# Refining a Nanobody Against a Helix-Turn-Helix Protein, One Variant at a Time

The target is a bacterial helix-turn-helix domain-containing protein.

Target sequence: MHEIMNAKGGQDTSRALLSGWISRADLAQELEVTEGTLRRWTLERWGPPCIRAGRKIYYRRSAVIEWLEDQEAADLRRARRGARR

Starting nanobody, numbered sequentially along the chain: DVQLQASGGGSVQAGGSLRLSCVASQNIFSKYIPGWYRQVPGSQRERVALILGKIILYAGSVEGRFTISRDNAKNSIYLQMNNLKPEDSAVYYCRAIRRTSYWGQGTQVTVSS

Predicted starting complex, target first:
Amino acid sequence: MHEIMNAKGGQDTSRALLSGWISRADLAQELEVTEGTLRRWTLERWGPPCIRAGRKIYYRRSAVIEWLEDQEAADLRRARRGARR
Amino acid sequence: DVQLQASGGGSVQAGGSLRLSCVASQNIFSKYIPGWYRQVPGSQRERVALILGKIILYAGSVEGRFTISRDNAKNSIYLQMNNLKPEDSAVYYCRAIRRTSYWGQGTQVTVSS
Repeated sequence: MHEIMNAKGGQDTSRALLSGWISRADLAQELEVTEGTLRRWTLERWGPPCIRAGRKIYYRRSAVIEWLEDQEAADLRRARRGARR
Repeated sequence: DVQLQASGGGSVQAGGSLRLSCVASQNIFSKYIPGWYRQVPGSQRERVALILGKIILYAGSVEGRFTISRDNAKNSIYLQMNNLKPEDSAVYYCRAIRRTSYWGQGTQVTVSS
């Protein structure tokens, strides 16, 4: 249940091998939403980008942060685009 | 339709503390990305803090001194501002981000040396 951070003795080899990636389940926990919410965001074409690897969905950790920063700018771009149209 | 009301600003001496509050008229902080921004006259608004679950982004100039928090039951976010400096003087705005943003009208913070 707390295996994610309690292995922070720095020697969780499986986490080191996947350090750039986070599953949809783990991301949902970090964002304090459900996996269903993350799936819905993807269907609405909003939310962090993800890939399918077999039966699981993964997110690159850096892309989650980049997506969050893009949301800060996105409504300014939409307002500017709307003003030009 | 959605309104954000920021409060808690005021005047304080350098080194002091203030706590800002932002209350939404609807339950939007579970659906939107909330944050605090600030603006001095003649400058662009800048991010102070942004929170999405356990992910929190702070401006470097406030990291360690300011803390954003959220209370979904009260439809509110907060900004605890400690060790205030004169350069923190600004109008502080709360924001709720999704595809478009809602902004509060702002609350003035004035820090005197």

Every structure and every outcome below was computed from predicted complexes judged at their binding interface; nothing was measured in a laboratory.

## 1. Leu50Phe/Gly53Val

One would have expected the Leu50Phe/Gly53Val variant to bind the target far more weakly than the starting design, which remained the working design. Both positions lie in CDR2. Leu50 had packed against the target's Leu68 and Glu72, while Gly53 only grazed Glu30, Leu31 and Glu32. The model could not place the variant reliably, so its new contacts cannot be read. Both substitutions added bulk, and crowding against the target is a plausible reason for the loss.

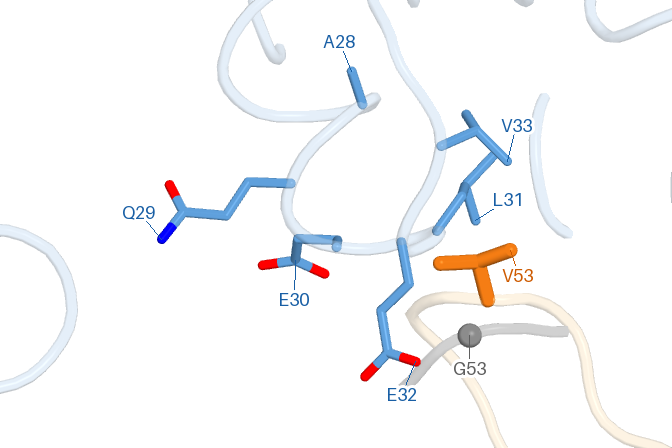
Close-up of Gly53Val, laid onto the earlier design's pose, near target residues Glu30, Leu31 and Glu32; the old side chain is gray, the new one orange and the target's residues blue. Dashes in these pictures mark polar contacts in a single prediction; the description keeps to bonds found in a majority of the models.

## 2. Ile55Leu/Leu57Tyr

The Ile55Leu/Leu57Tyr substitutions were predicted to make the binder much less sticky toward the target, and the working design was kept. In that design, Ile55 in CDR2 packed on the target's Leu31 and Ile65, and nearby Leu57 packed on Leu68. No dependable pose emerged for the variant. Leucine and isoleucine are similar in size and greasiness, whereas tyrosine is larger and carries a polar hydroxyl, so Tyr57 may have been the poorer fit. The pair was not tested separately.

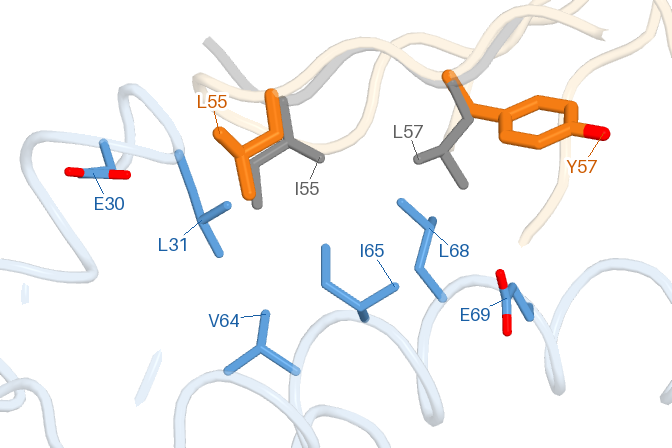
Close-up of Ile55Leu/Leu57Tyr, laid onto the earlier design's pose, near target residues Leu31, Ile65 and Leu68.

## 3. Leu50Glu/Ile55Asn/Arg98Tyr/Arg99Glu

Leu50Glu/Ile55Asn/Arg98Tyr/Arg99Glu was expected to weaken binding severely, so none of the four substitutions was carried forward. The first two fell in CDR2, on residues that packed against Leu68 and Glu72 (Leu50) and Leu31 and Ile65 (Ile55). The others fell in CDR3. There, Arg98 formed a salt bridge with the target's Glu44 and packed on Trp46. Arg99 also packed on Trp46, its side chain hydrogen-bonded to the backbone of Glu44, and its own backbone hydrogen-bonded to Arg78. The variant's placement was too uncertain to show what replaced these contacts. The new glutamates would have put negative charge near the target's Glu72 and Glu44, so repulsion probably contributed.

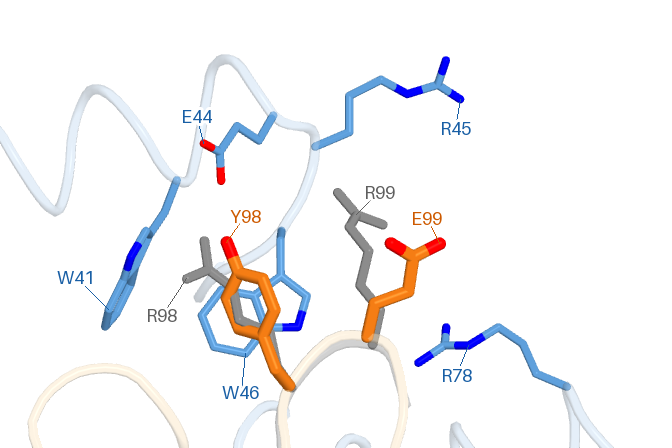
Close-up of Arg98Tyr/Arg99Glu, laid onto the earlier design's pose, near target residues Glu44, Trp46 and Arg78.

## 4. Leu57Pro/Arg98Val

The predicted grip of the Leu57Pro/Arg98Val variant on the target loosened greatly, and the working design stood. Leu57 in CDR2 had packed on Leu68. Arg98 in CDR3 had paired with Glu44 and rested on Trp46. Again the model settled on no credible arrangement. Proline restricts the backbone, so Pro57 may have disturbed the shape of CDR2, though the two substitutions cannot be judged apart.

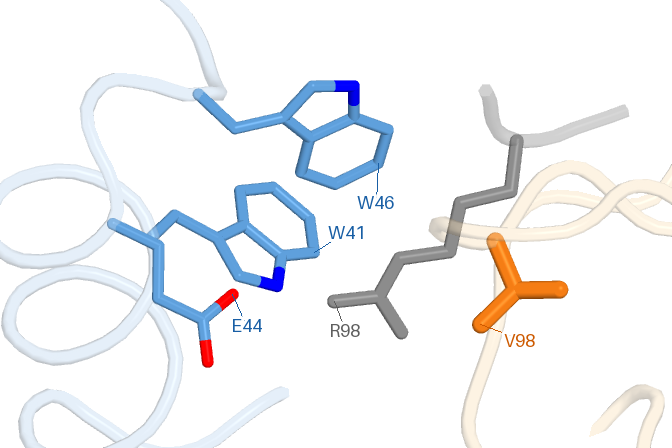
Close-up of Arg98Val near target residues Trp41, Glu44 and Trp46.

## 5. Ser30Asn/Leu52Phe/Ile97Leu/Arg99Met

The binder carrying Ser30Asn/Leu52Phe/Ile97Leu/Arg99Met was predicted to outperform the working design in binding the target, and all four substitutions were carried forward. In CDR2, Leu52 had packed on Leu31 and Trp67; Phe52 kept both and added Trp41 and Leu68. In CDR3, Leu97 kept Gln71 but lost Glu72, while Met99 kept Trp46 but gave up the hydrogen bonds of Arg99. Residue 30, in CDR1, had no steady contact before or after. Elsewhere, the binder's Arg47 gained a salt bridge with Glu69, while Ile33 lost Trp46 and Leu57 lost Leu68. The broader aromatic contact of Phe52 is a likely contributor, but no variant isolated it.

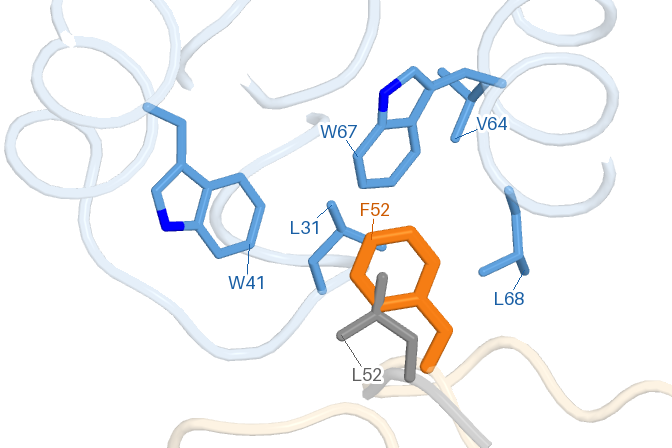
Close-up of Leu52Phe near target residues Leu31, Trp41, Trp67 and Leu68.

## 6. Lys31Asp/Ser101Thr

Upon Lys31Asp/Ser101Thr, the complex with the target was predicted to form more readily, and both substitutions joined the working design. Lys31 in CDR1 had made no steady contact; Asp31 formed a salt bridge with the target's Arg40 and a hydrogen bond with Trp41. In CDR3, Ser101 had only brushed Asp75, whereas Thr101 packed on it and hydrogen-bonded to it. Asn30, carried over from the previous variant, now hydrogen-bonded to Thr37 and, through its side chain, to the backbone of Thr34. Arg47 lost Glu69, and Lys54 lost its packing on Glu32. Replacing a positive charge with a negative one near Arg40 offers a sensible, if partial, explanation.

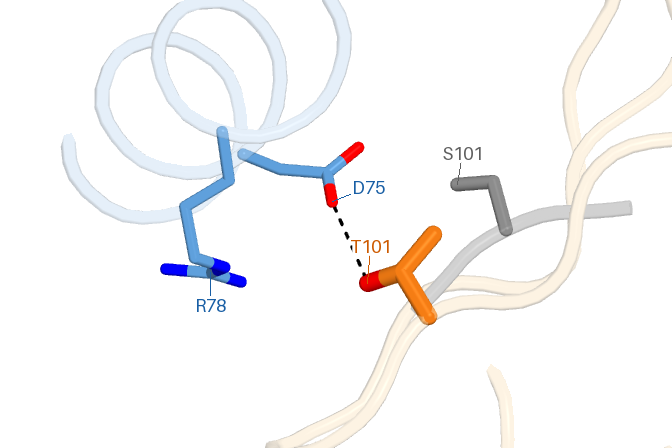
Close-up of Ser101Thr near target residues Asp75 and Arg78.

## 7. Phe52Tyr/Leu97Ile

One would have expected the Phe52Tyr/Leu97Ile variant to bind far more weakly than the working design, so Phe52 and Leu97 were retained. Tyr52 kept the packing of Phe52 on Leu31, Trp41, Trp67 and Leu68. In CDR3, Leu97 had packed on Gln71 and Asp75, but Ile97 merely skimmed Trp46 and Gln71. Gly53 also lost its backbone-to-backbone hydrogen bond with Leu31, while Arg95 gained packing on Asp75. Tyrosine's added hydroxyl may have been unwelcome on this largely greasy patch, but the contacts do not settle which substitution did the harm.

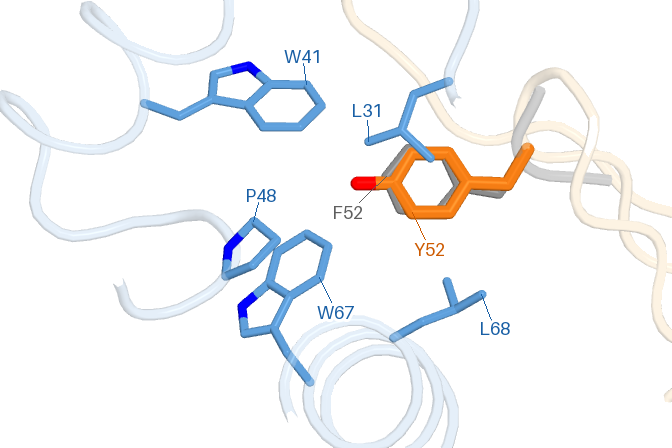
Close-up of Phe52Tyr near target residues Leu31, Trp41, Trp67 and Leu68.

## 8. Ile33Leu/Gly53Lys

Ile33Leu/Gly53Lys was predicted to leave the binder far less sticky toward the target, and the working design did not change. Ile33 in CDR1 packed on Trp67 and Leu68, and Gly53 in CDR2 shared a backbone-to-backbone hydrogen bond with Leu31. The variant's position could not be modelled with confidence. Lysine puts a long side chain where glycine has none, which may have crowded this close backbone contact.

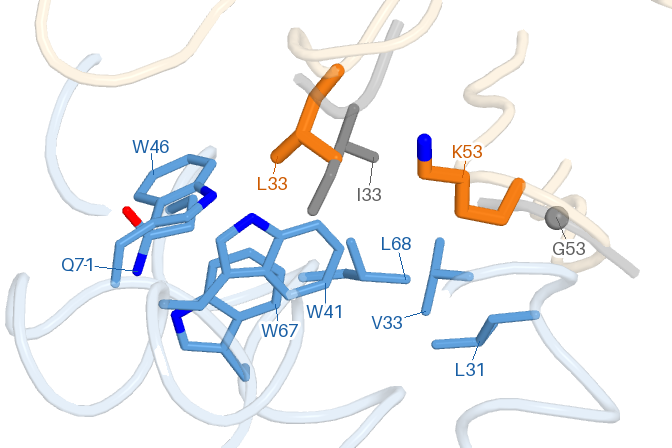
Close-up of Ile33Leu/Gly53Lys near target residues Leu31, Trp67 and Leu68.

## 9. Leu50His/Phe52Ile/Leu57Tyr/Arg95Asn

Leu50His/Phe52Ile/Leu57Tyr/Arg95Asn was expected to weaken binding by a wide margin, and all four were set aside. Three of these substitutions altered CDR2, where Leu50 and Leu57 packed on Leu68, and Phe52 covered Leu31, Trp41, Trp67 and Leu68. The fourth altered CDR3, where Arg95 formed a salt bridge with Asp75. No reliable pose was available to show the replacements at work. Asparagine is neutral and cannot restore that salt bridge, a probable cost among several that cannot be separated.

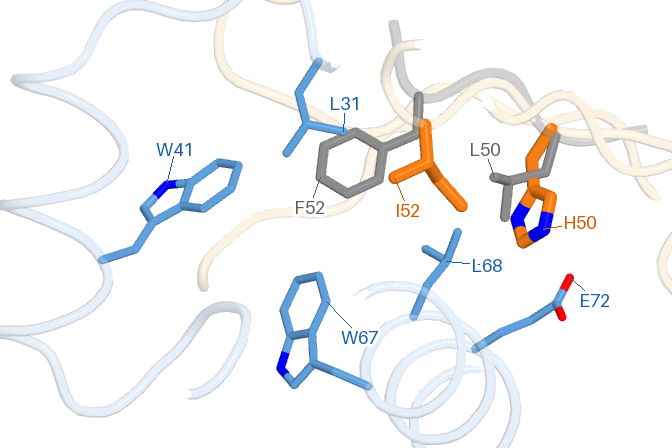
Close-up of Leu50His/Phe52Ile, laid onto the earlier design's pose, near target residues Leu31, Trp41, Trp67 and Leu68.

## 10. Asn30Gln/Asp31His

The predicted grip of the Asn30Gln/Asp31His variant loosened, so Asn30 and Asp31 stayed. Both CDR1 residues had been well engaged: Asn30 with Thr34 and Thr37, Asp31 with Arg40 and Trp41. Neither Gln30 nor His31 held a steady contact. CDR2 also lost ground, as Gly53 and Ile55 gave up contacts with Leu31, and Leu57 gave up Leu68. New contacts from Lys54 to Glu32 and from Trp103 to Asp75 did not make up the difference. Histidine lacks the negative charge that had paired with Arg40, which probably mattered.

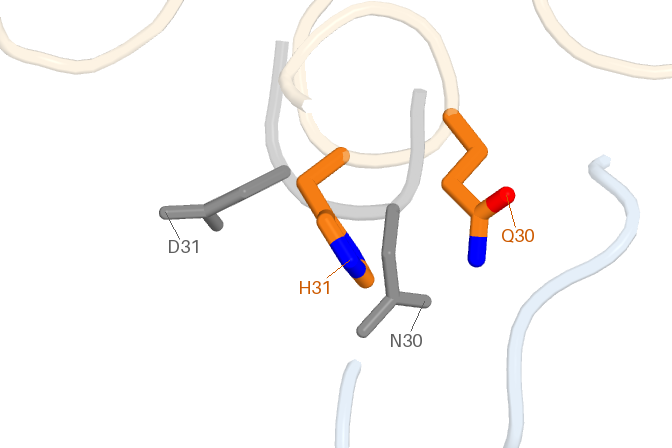
Close-up of Asn30Gln/Asp31His, with the old binder laid onto the new pose; no target residue is close enough to be drawn.

## 11. Lys54Arg/Leu57Arg/Arg98Met/Thr101His

The binder carrying Lys54Arg/Leu57Arg/Arg98Met/Thr101His was predicted to underperform the working design badly, and it was not adopted. Arg54 preserved the contacts of Lys54 with Glu30. Arg57 even gained salt bridges with Glu69 and Glu72 while still packing on Leu68. In CDR3, however, Met98 kept Trp46 but lost the salt bridge with Glu44, and His101 lost Asp75, only touching Arg78 lightly. Tyr37 also let go of Glu72, and Asp31 lost its hydrogen bond with Trp41. Extra charge pairing at position 57 apparently could not offset the losses elsewhere.

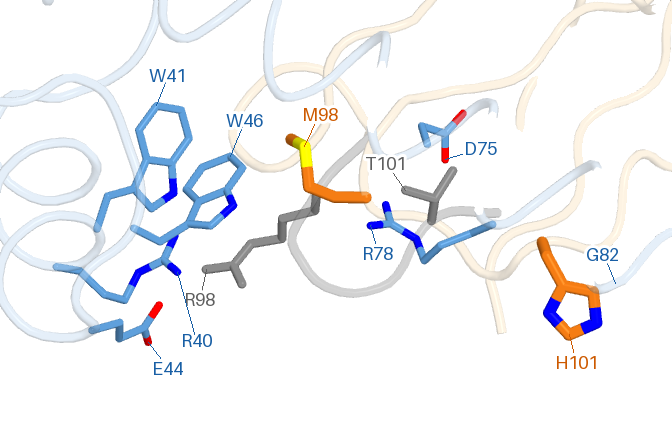
Close-up of Arg98Met/Thr101His near target residues Arg40, Glu44, Trp46, Asp75 and Arg78.

## 12. Arg98Gly/Thr101Ser

Upon Arg98Gly/Thr101Ser, the complex was predicted to form more readily, and both substitutions entered the working design. Arg98 had paired with Glu44 and packed on Trp46, but it also sat near the like-charged Arg40. Gly98 barely met Trp46. Ser101 kept the hydrogen bond with Asp75 without the packing of Thr101, and Arg95 gained packing on Asp75. Some contacts disappeared: Asp31 with Trp41, Phe52 with Trp67, and Ile55 with Ile65. Relief from the repulsion between Arg98 and Arg40 may explain the gain, although the contact changes alone do not make it obvious.

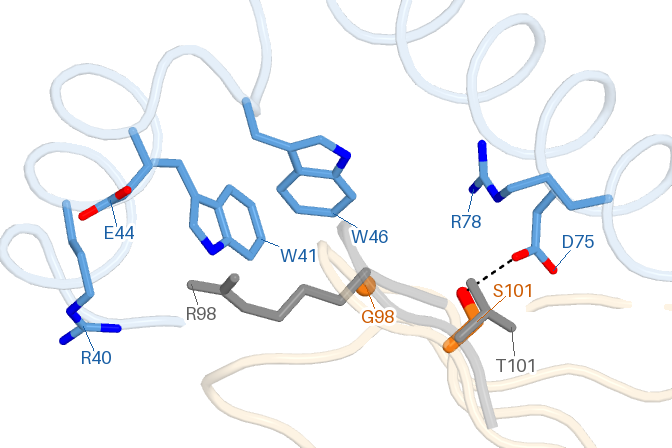
Close-up of Arg98Gly/Thr101Ser near target residues Arg40, Glu44, Trp46 and Asp75.

## 13. Asn30Tyr/Asp31Glu/Gly53His/Met99Val

One would have expected the Asn30Tyr/Asp31Glu/Gly53His/Met99Val variant to bind far more weakly than the working design, which was left intact. Tyr30 made new contacts with Thr37 and Arg40, and His53 packed on Leu31, Val33 and Trp41. Yet Gly53's backbone hydrogen bond with Leu31 vanished, as did that of Lys54 with Glu30. Val99 scarcely reached Trp46, where Met99 had packed on both Glu44 and Trp46. Asp31 had formed a salt bridge with Arg40; Glu31 instead lay near Glu44, where like charges probably repelled.

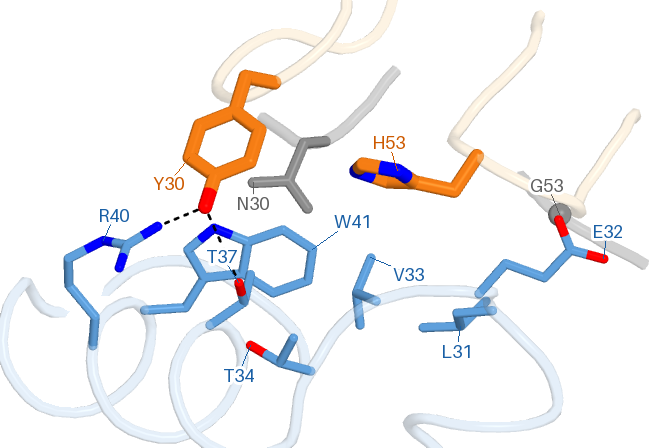
Close-up of Asn30Tyr/Gly53His near target residues Leu31, Val33, Thr37, Arg40 and Trp41.

## 14. Leu50Pro/Ser101Ile

Leu50Pro/Ser101Ile was predicted to make the binder much less sticky toward the target, so Leu50 and Ser101 were kept. The whole pose shifted. Pro50 found no steady partner in place of Leu68, and Ile101 only grazed Asp75 and Arg78. Asn30 exchanged its earlier hydrogen bonds for a backbone-to-backbone one with Thr34, while Asp31 gained Thr37 and Ile33 gained Leu31. Isoleucine's side chain cannot hydrogen-bond to Asp75 as serine's can, which may account for part of the loss.

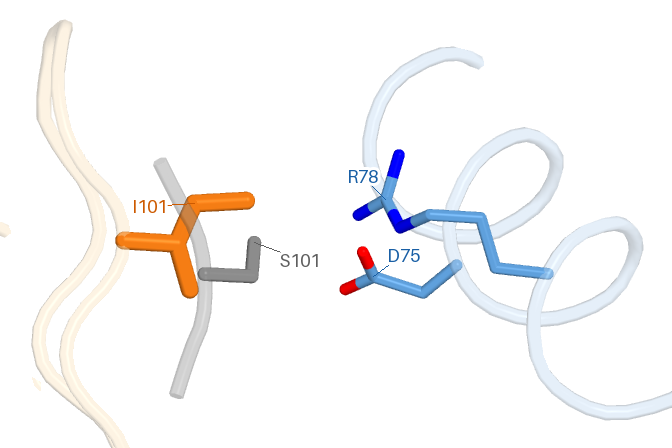
Close-up of Ser101Ile near target residues Asp75 and Arg78.

## 15. Asn30His/Ile33Val/Gly53Arg/Met99Gly

Asn30His/Ile33Val/Gly53Arg/Met99Gly was expected to weaken binding heavily, and the working design held its place. The substitutions touched all three CDRs: Asn30 bonded with Thr34 and Thr37, Ile33 packed on Trp67 and Leu68, Gly53 bonded with Leu31, and Met99 packed on Glu44 and Trp46. The variant's pose was too doubtful to interpret. Glycine has no side chain with which to replace Met99's packing, a likely loss, but only one of four changes.

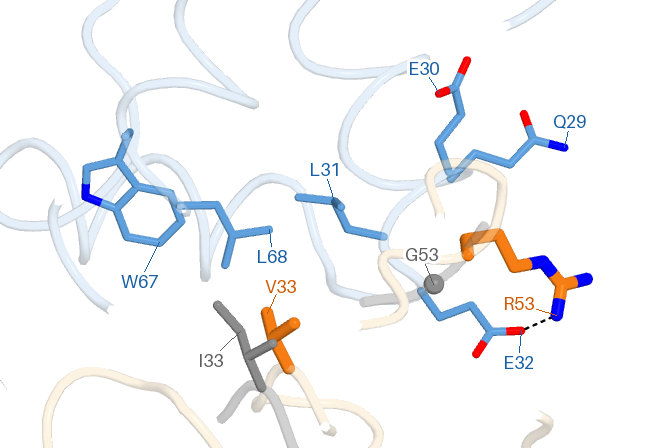
Close-up of Ile33Val/Gly53Arg near target residues Glu30, Leu31, Trp67 and Leu68.

## 16. Phe52Tyr/Leu57Asn

The predicted grip of the Phe52Tyr/Leu57Asn variant loosened greatly, and neither substitution was kept. Phe52 packed on Leu31, Trp41 and Leu68, while Leu57 lay lightly against Leu68 and Glu69. The model offered no firm pose for the replacements. Both made a greasy part of CDR2 more polar, which may have suited Leu31 and Leu68 poorly.

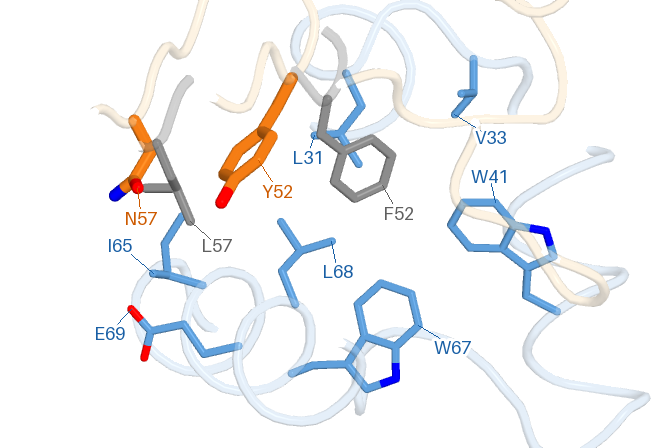
Close-up of Phe52Tyr/Leu57Asn near target residues Leu31, Trp41, Leu68 and Glu69.

## The best design

The best design was the one reached with Arg98Gly/Thr101Ser. It differed from the start by Ser30Asn, Lys31Asp, Leu52Phe, Ile97Leu, Arg98Gly and Arg99Met, with position 101 back to its original serine. It was predicted to bind far more tightly than the starting nanobody.

Final nanobody: DVQLQASGGGSVQAGGSLRLSCVASQNIFNDYIPGWYRQVPGSQRERVALIFGKIILYAGSVEGRFTISRDNAKNSIYLQMNNLKPEDSAVYYCRALGMTSYWGQGTQVTVSS

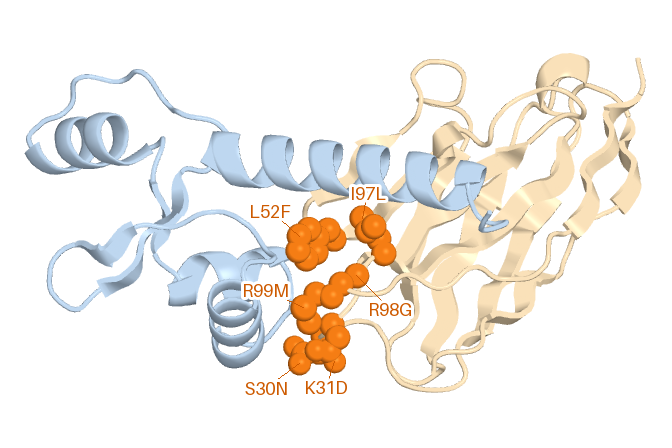
The whole final complex, with the target pale blue, the binder pale orange and the side chains that differ from the start shown as orange spheres.

## What this target wants from a binder

The predictions favor a greasy center flanked by matched charges. Ile33, Leu50, Phe52 and Ile55 cover the target's Leu31, Trp41, Trp67 and Leu68. Phenylalanine at 52 looks preferable to tyrosine or isoleucine, and leucine at 50 to a bulkier, polar, acidic or proline replacement. Leucine also looks safest at 57, although its own contacts are too light to explain why.

Around that center, Asp31 answers Arg40, while Arg47, Arg70 and Arg95 answer Glu72, Glu32 and Asp75. Asn30 suits Thr34 and Thr37. Position 53 seems to want glycine, since every side chain tried there came with a large predicted loss.

In CDR3, Leu97 and Met99 supply packing, and a small hydroxyl residue at 101 can hydrogen-bond to Asp75. Glycine was accepted at 98, but other replacements for Arg98 failed in different company.

The predictions advise against acidic residues near Glu44 or Glu72, added bulk at 53, and trading away greasy contacts in CDR2 for new charge. Because substitutions were always tested in groups, each of these lessons is a lead to test singly, not a settled rule.